# A nanobody against an AraC-family regulator from Gemmiger

The binder covers a mostly helical surface on an AraC-family transcriptional regulator from Gemmiger. Two helical stretches and a short loop make up most of this patch, which mixes charged side chains with small and hydrophobic ones.

Target sequence: MPTSFTSARITSAVCSKKTINLSLIEYINGVRIKAAQNMIEKTNESISSVAEKTGFMTSAHFRRVFKDATGLSPQQYRQYFKRVNKPEK

Starting nanobody (VHH): QVQLQESGGGLVQAGGSLRLSCAASAADTDNFYWGWYRQAPGKERAAAAAAGPYGPGAAADSVKGRFTISRDNAKNTVYLQMNSLKPEDTAVYYCAARRWSRGSPEYWGQGTQVTVSS

In silico complex, binder last:
């Protein structure tokens, strides 16, 4: 199920630390980051709330992963998309 | 081994434009975090732009509005479009890459010289 927030599937796949596959971690974080992008674009939720609702354990970890995925901090991303998505008359 | 090869550097007048390219050999770059870095004479190497697999990327504040990073995954290539060039942009420009979910850059190009004359 390639949807956002597949935590149940992901939790079951990562239940053993010794078998964690870095490609699986990449996939999980990709799903979470896509969900976070949508939330940042569509709402004014705090970055901490976005991190929590998209399944990240801490805001610090979320910020690192988000910048890695997008090239922007979550706040820079929000500012960028507000600017580029201004309504046109 | 992945090897990165920069191209597109050269001499250009102030106000001009250049496009740098960096191609990865024999690699699937869909999940790469790409970086462009530059080192001016006597200065530390500094980030100029970066792009992960899921966003537009960003240029450093010092070049914001003038430099744009983009990527073409089908060609395993990242670009740096440099507009409105200034003499202070003179530097060796390096391409670097790693998988986006990991720490330090794992692959570096050898660099390409950009010289902006006044």
């Amino acid at each position: 199920m390639p949807t956002s927030f597949t935590s149940a599937r992901i939790t079951s796949a990562v239940c053993s630390k010794k078998t964690i596959n870095l490609s699986l971690i990449e996939y999980i974080n990709g799903v979470r980051i896509k969900a976070a992008q949508n939330m940042i674009e569509k709402t004014n939720e705090s970055i901490s709330s976005v991190a929590e609702k998209t399944g990240f354990m801490t805001s610090a970890h979320f910020r690192r992963v988000f910048k890695d995925a997008t090239g922007l901090s979550p706040q820079q991303y929000r500012q960028y998309f507000k600017r580029v998505n201004k309504p046109e008359k | 081994q992945v090897q990165l090869q920069e191209s597109g550097g050269g001499l250009v007048q102030a106000g001009g434009s250049l496009r740098l390219s960096c191609a990865a050999s024999a690699a699937d770059t869909d999940n790469f975090y790409w970086g462009w870095y530059r080192q001016a004479p006597g200065k530390e190497r500094a980030a100029a732009a970066a792009a992960g697999p899921y966003g537009p990327g960003a240029a450093a504040d010092s070049v914001k509005g003038r430099f744009t990073i983009s990527r073409d995954n089908a060609k395993n290539t990242v670009y740096l479009q440099m507009n409105s060039l200034k003499p202070e942009d003179t530097a060796v420009y390096y391409c670097a890459a790693r998988r986006w979910s990991r720490g330090s850059p794992e692959y570096w190009g050898q660099g390409t010289q950009v010289t902006v004359s006044s």

Residues are numbered sequentially along each chain, without an antibody numbering scheme. Nothing here is measured in a lab: the structures are computed, and each effect is judged by how a structure prediction model rates the interface.

The target's helical stretches run through Glu26 to Gln37 and Arg64 to Thr70, and the loop holds Gly71 and Leu72. At the start, the binder's CDR3 places Trp100 between the helices, while its Arg98 and Arg99 form salt bridges with the target's Asp68 and Glu26. CDR2 reaches from the target's Lys34 across Ala69 to Leu72 and Tyr80, and CDR1 touches Glu26 and Asp68. Each design is compared with the parent, meaning the best design so far.

## The flanks of the patch

Gly103Ser, in CDR3, ranks worse than the starting design. The glycine has no lasting contact with the target, and with serine the model cannot place the binder reliably. Contacts do not explain this, though the loop may need a backbone shape that glycine adopts more easily.

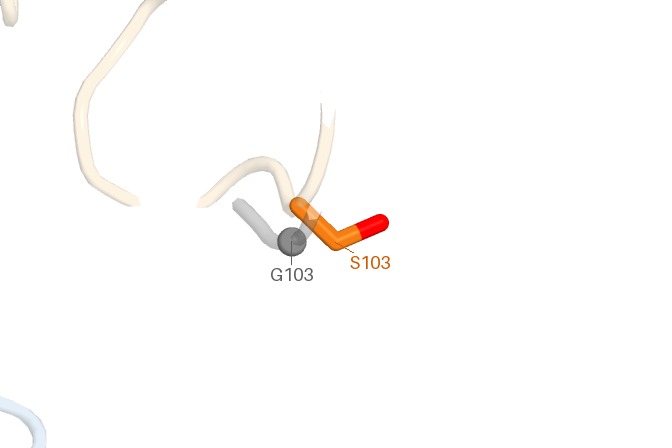
Gly103Ser, with no target residue near enough to draw; close-ups show the old side chain in gray, the new one in orange and target residues in blue. Each close-up shows one of several predicted models, with close polar atoms joined by dashes; some don't hold up in repeat predictions, and the text doesn't count them.

Ala58Leu, in CDR2, is predicted to strengthen binding. Alanine touches only the target's Leu72, whereas leucine also covers Gly71, plausibly a good match for a nonpolar side chain. The binder's Tyr33 gains contact with Gly71, and its Tyr54 with Ile33. Meanwhile, the binder loses Pro53's packing against Ala69, Gly57's backbone hydrogen bond to Thr70 and Arg98's salt bridge to Asp68. With so much rearranged, the gain may not come from leucine's own contacts. This design becomes the parent.

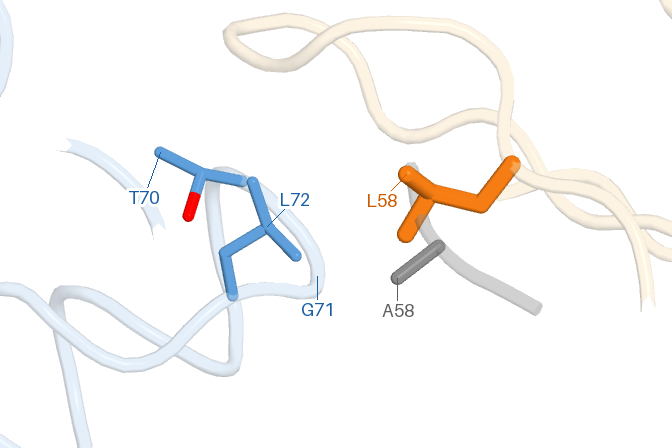
Ala58Leu beside the target's Thr70, Gly71 and Leu72.

With Arg102Gln, in CDR3, the modelled interface deteriorates. The parent's arginine lies against the target's Arg64, so removing its positive charge might seem useful. Glutamine, however, finds no stable contact, and the binder shifts. The long side chain's packing may be worth more than the repulsion costs, and the parent keeps it.

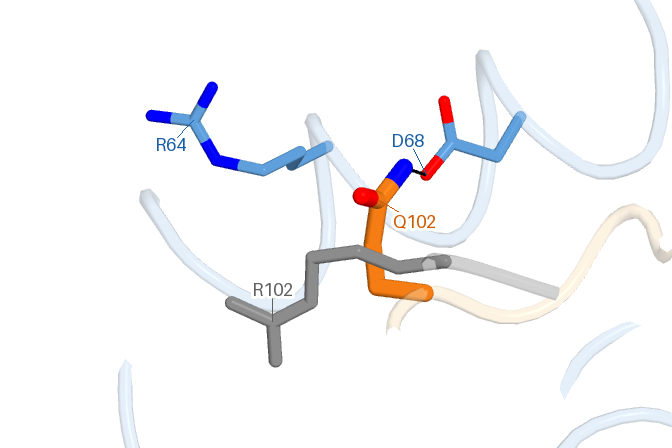
Arg102Gln with the target's Arg64 and Asp68.

## Around the target's Asp68 to Leu72

Gly52Phe, in CDR2, is predicted to be helpful. Glycine only grazes the target's Ala69, while the phenyl ring spreads over Asp68, Ala69, Thr70 and Gly71. A broad, flat side chain probably suits this helix end, where small residues leave the backbone accessible. The binder moves, giving up the contacts of its Asn31 with Glu26 and its Tyr33 with Gly71. Phe52 joins Leu58 in the parent.

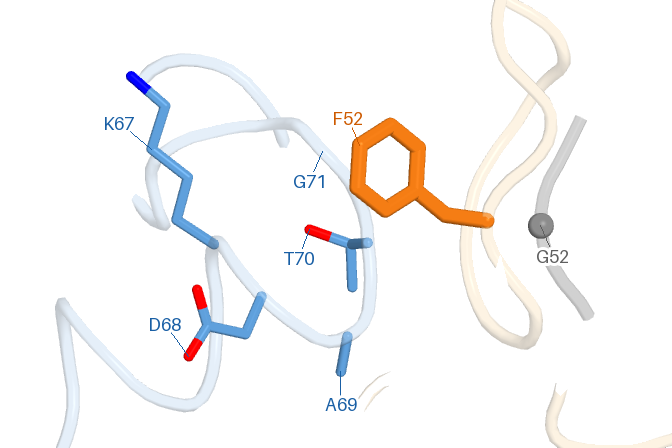
Gly52Phe against the target's Lys67, Asp68, Ala69, Thr70 and Gly71.

Tyr33Arg, in CDR1, ranks better. By now the tyrosine has no persistent contact with the target, and the arginine makes none either. The pose shifts, so the effect may be indirect, but the contacts offer no explanation. The new parent carries Tyr33Arg+Gly52Phe+Ala58Leu.

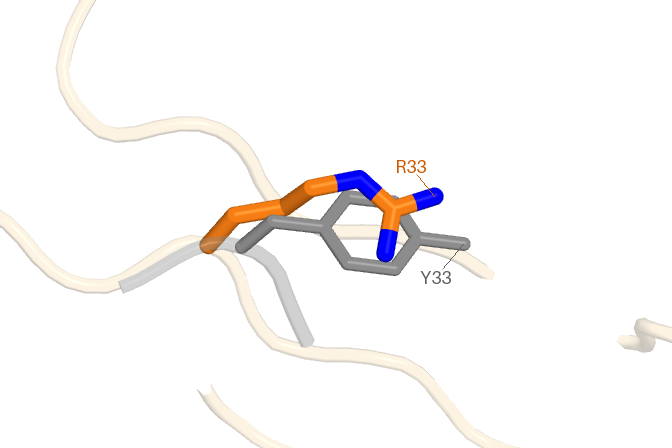
Tyr33Arg, with no target residue close enough to be shown.

## Between the helices and along the rim

Trp100Phe, in CDR3, is predicted to weaken binding sharply. Tryptophan rests against the target's Glu26, Asn29, Val65, Asp68 and Ala69. Phenylalanine keeps these contacts except for Glu26. The binder's Arg99 also loses its salt bridge to Glu26, and its Arg102 comes away from Arg64 and Asp68. The larger indole ring appears to span the helices in a way that holds the neighbouring loop residues in place.

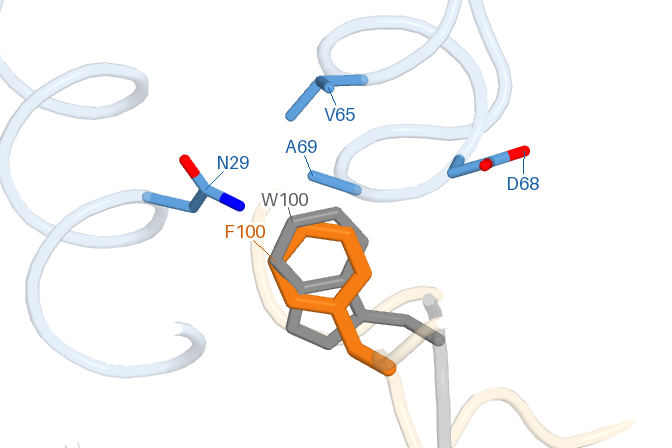
Trp100Phe with the target's Asn29, Val65, Asp68 and Ala69, the old binder overlaid on the new pose.

Leu58Ser is predicted to be harmless, ranking about level with the parent. Leucine's contacts with the target's Gly71 and Leu72 disappear, and serine forms no regular ones of its own. Despite the earlier gain from leucine, its packing seems dispensable in a parent that now has Phe52 and Arg33. With no advantage from serine, Leu58 stays.

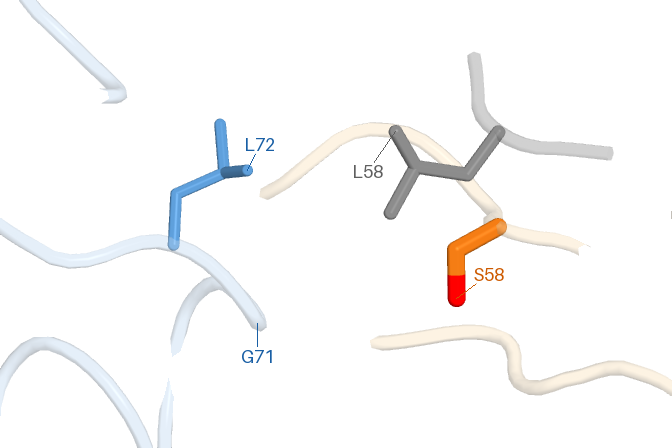
Leu58Ser next to the target's Gly71 and Leu72.

Phe52Leu ranks far worse. The parent's ring covers the target's Ala69, Thr70 and Gly71, but with leucine the prediction settles on no trustworthy arrangement. Hydrophobicity alone is apparently insufficient here, perhaps because a branched side chain cannot lie over the backbone as a flat ring does.

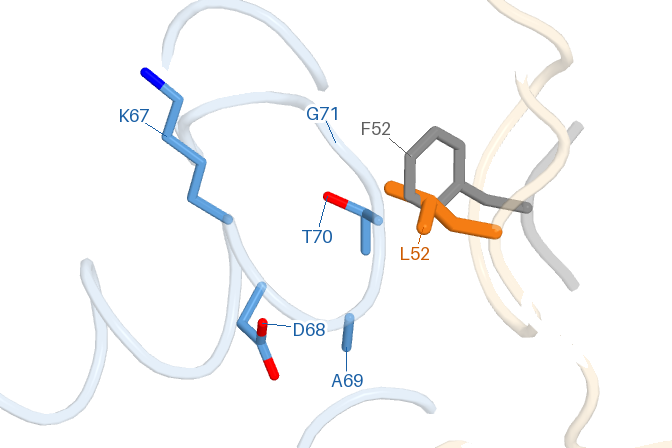
Phe52Leu with the target's Lys67, Asp68, Ala69, Thr70 and Gly71.

Asn31Ser, in CDR1, leaves the modelled interface about as good as before. Asparagine touches the target's Glu26 again in the current parent, and the shorter serine hardly reaches it. That contact appears to contribute little, and Asn31 is retained.

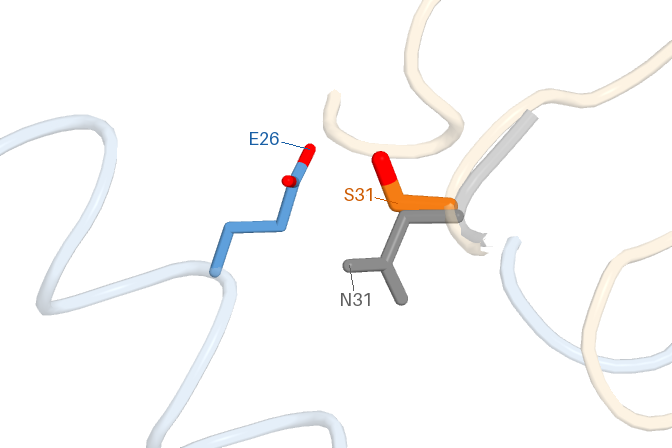
Asn31Ser near the target's Glu26.

## The CDR2 turn and the Glu26 side

Gly55Ser, in CDR2, is predicted to be very harmful. Glycine only brushes the target's Ala69 and Thr70, while serine presses against Thr70 and hydrogen-bonds to its backbone. The binder's neighbouring Pro56, however, loses contact with Leu72. A side chain here may distort the turn or lift it off the surface, at a cost the new hydrogen bond does not repay.

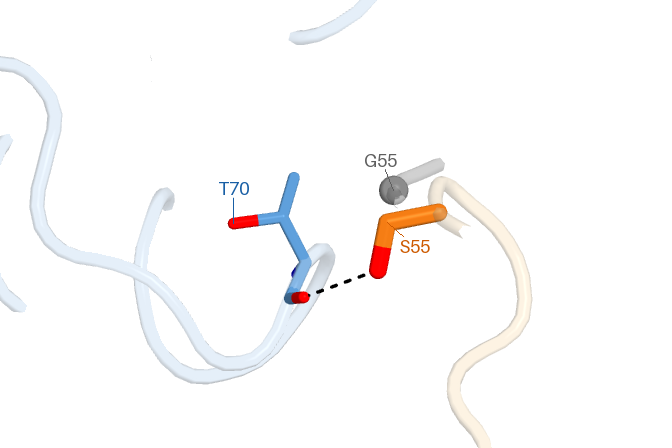
Gly55Ser beside the target's Thr70.

The modelled interface deteriorates with Ser101Arg, in CDR3. Serine sits against the target's Glu26 and hydrogen-bonds to it. Arginine could in principle pair with that carboxylate, but it reaches Leu22 instead. A short hydrogen-bond donor seems better suited to this spot than a long, oppositely charged side chain.

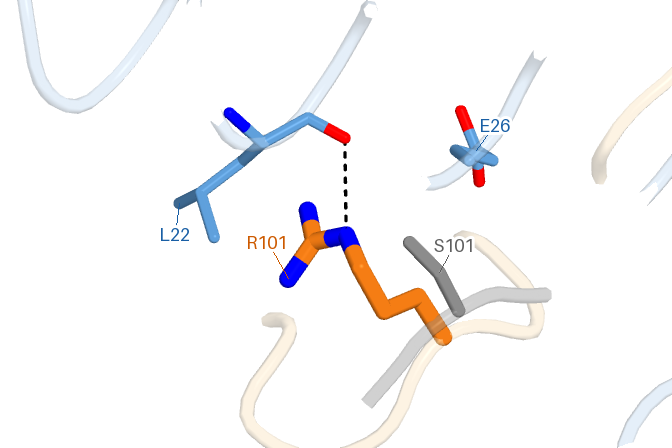
Ser101Arg with the target's Leu22 and Glu26.

Leu58Met makes no appreciable difference to the ranking. Methionine covers the target's Gly71 and Leu72, just as leucine does. Together with the serine result, this suggests a tolerant position in the current parent, which keeps its leucine.

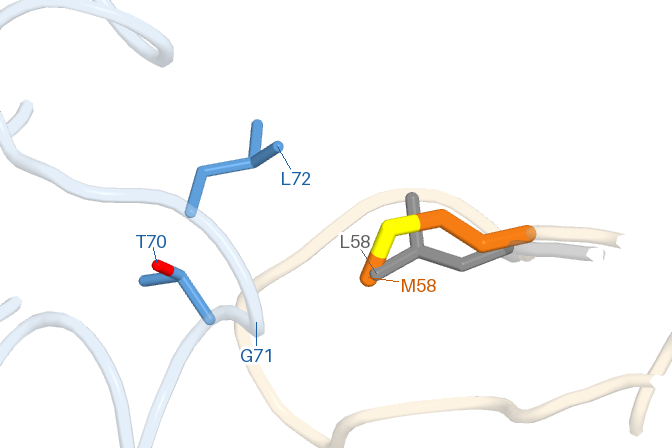
Leu58Met alongside the target's Thr70, Gly71 and Leu72.

Pro53Met, in CDR2, ranks far below the parent. Proline makes only glancing contact with the target's Ala69, yet with methionine the binder's placement becomes uncertain. So light a contact does not account for the drop. Proline restricts the backbone, and may set the loop shape that presents the binder's Phe52 and Tyr54.

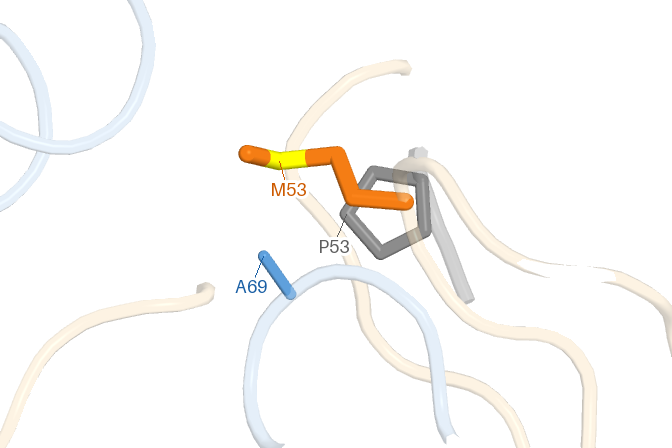
Pro53Met near the target's Ala69, with the variant superposed on the parent's pose.

Phe52Asn is predicted to weaken binding greatly. Replacing the ring that covers the target's Ala69, Thr70 and Gly71 with a small polar amide leaves no dependable model of the complex. Asparagine and leucine differ in polarity but fare alike, which points to the ring's size and shape as the useful features.

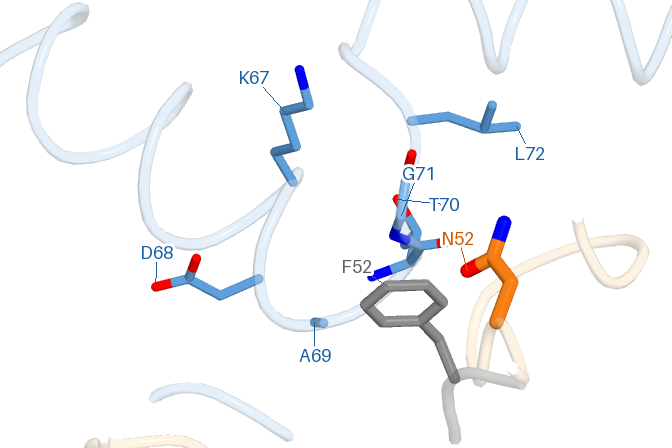
Phe52Asn with the target's Lys67 through Leu72, the variant overlaid on the parent's pose.

Ser101Gly makes the modelled interface deteriorate severely. Glycine has no hydroxyl to bond with the target's Glu26 and scarcely touches it. The binder's Arg99 also loses its salt bridge to Glu26, and its Arg102 moves away from Arg64. Both replacements for Ser101 give up the hydrogen bond, and glycine may additionally loosen the loop, which would fit its larger penalty.

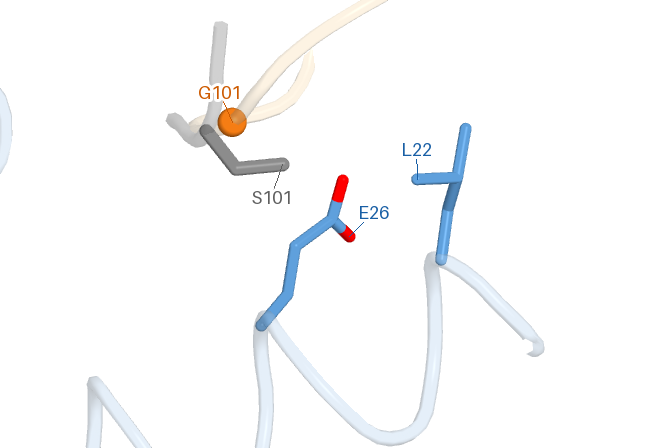
Ser101Gly with the target's Leu22 and Glu26.

## Ring side chains in CDR2 and CDR3

Pro56Gly is predicted to be strongly harmful. Proline nestles against the target's Leu72 and Tyr80, and with glycine the model finds no convincing way to seat the binder. The substitution removes both a nonpolar surface and a backbone constraint, and either could be responsible.

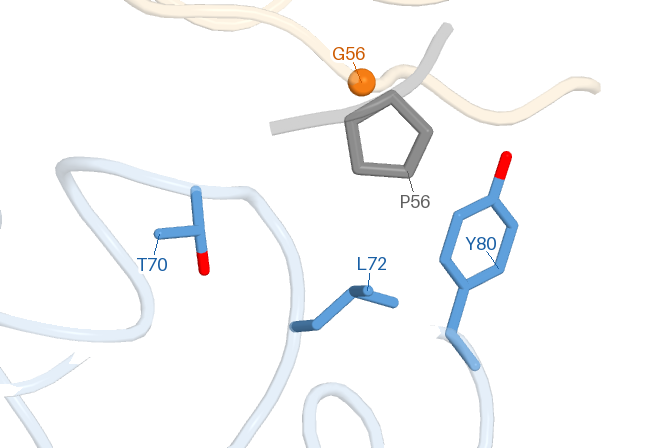
Pro56Gly with the target's Thr70, Leu72 and Tyr80, the variant superposed on the parent's pose.

Trp100Ser ranks much worse than the parent. Serine maintains none of tryptophan's contacts with the target's Glu26, Asn29, Val65, Asp68 and Ala69. The binder's Arg99 and Ser101 both let go of Glu26. Ser101 now touches Asp68, and the binder's Arg33 hydrogen-bonds to that residue's backbone, but these additions do not compensate. As with phenylalanine, a smaller side chain seems unable to hold CDR3 across both helices.

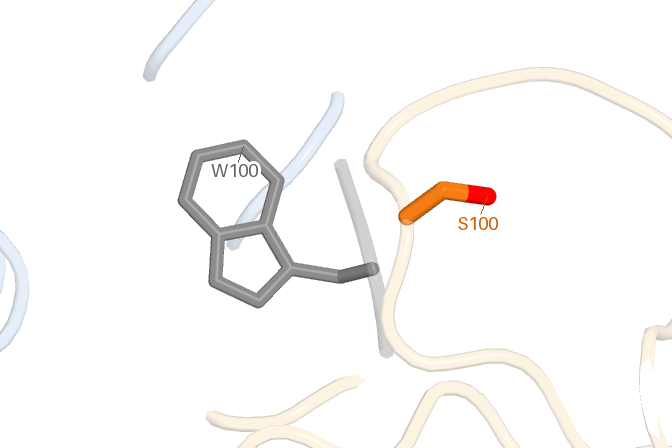
Trp100Ser, with the old binder overlaid on the new pose and no target residue near enough to draw.

## The whole interface

The best design overall is Tyr33Arg+Gly52Phe+Ala58Leu. It ranks far better than the start, and its interface is predicted with confidence.

Final nanobody: QVQLQESGGGLVQAGGSLRLSCAASAADTDNFRWGWYRQAPGKERAAAAAAFPYGPGLAADSVKGRFTISRDNAKNTVYLQMNSLKPEDTAVYYCAARRWSRGSPEYWGQGTQVTVSS

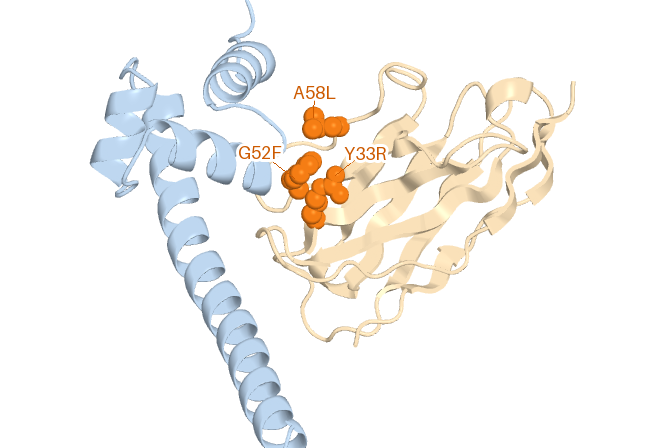
The final complex, with the target in pale blue, the binder in pale orange and side chains that differ from the start as orange spheres.

The predictions favor a binder with large aromatic side chains at two sites: Trp100 between the target's helices, and Phe52 over its Ala69, Thr70 and Gly71. The binder's Tyr54 also lies against Gly30, Ile33, Lys34 and Ala69, with backbone hydrogen bonds to Gln37 and Ala69, although its importance is untested.

Around these rings, the models favor a short hydrogen-bond donor, Ser101, at the target's Glu26, which also pairs with the binder's untested Arg99. They prefer arginine to glutamine at binder position 102, where it packs beside the target's Arg64 and, in the final model, forms a salt bridge with Asp68. In CDR2 they favor keeping Pro53, Gly55 and Pro56, the last resting on the target's Leu72 and Tyr80. Arg33 is favored for reasons the contacts leave open, while binder positions 31 and 58 tolerate the alternatives tried in the final background.

The predictions argue against shrinking Trp100 or Phe52, replacing the CDR2 prolines, adding a side chain at Gly55 or Gly103, and giving up Ser101's hydrogen bond to the target's Glu26.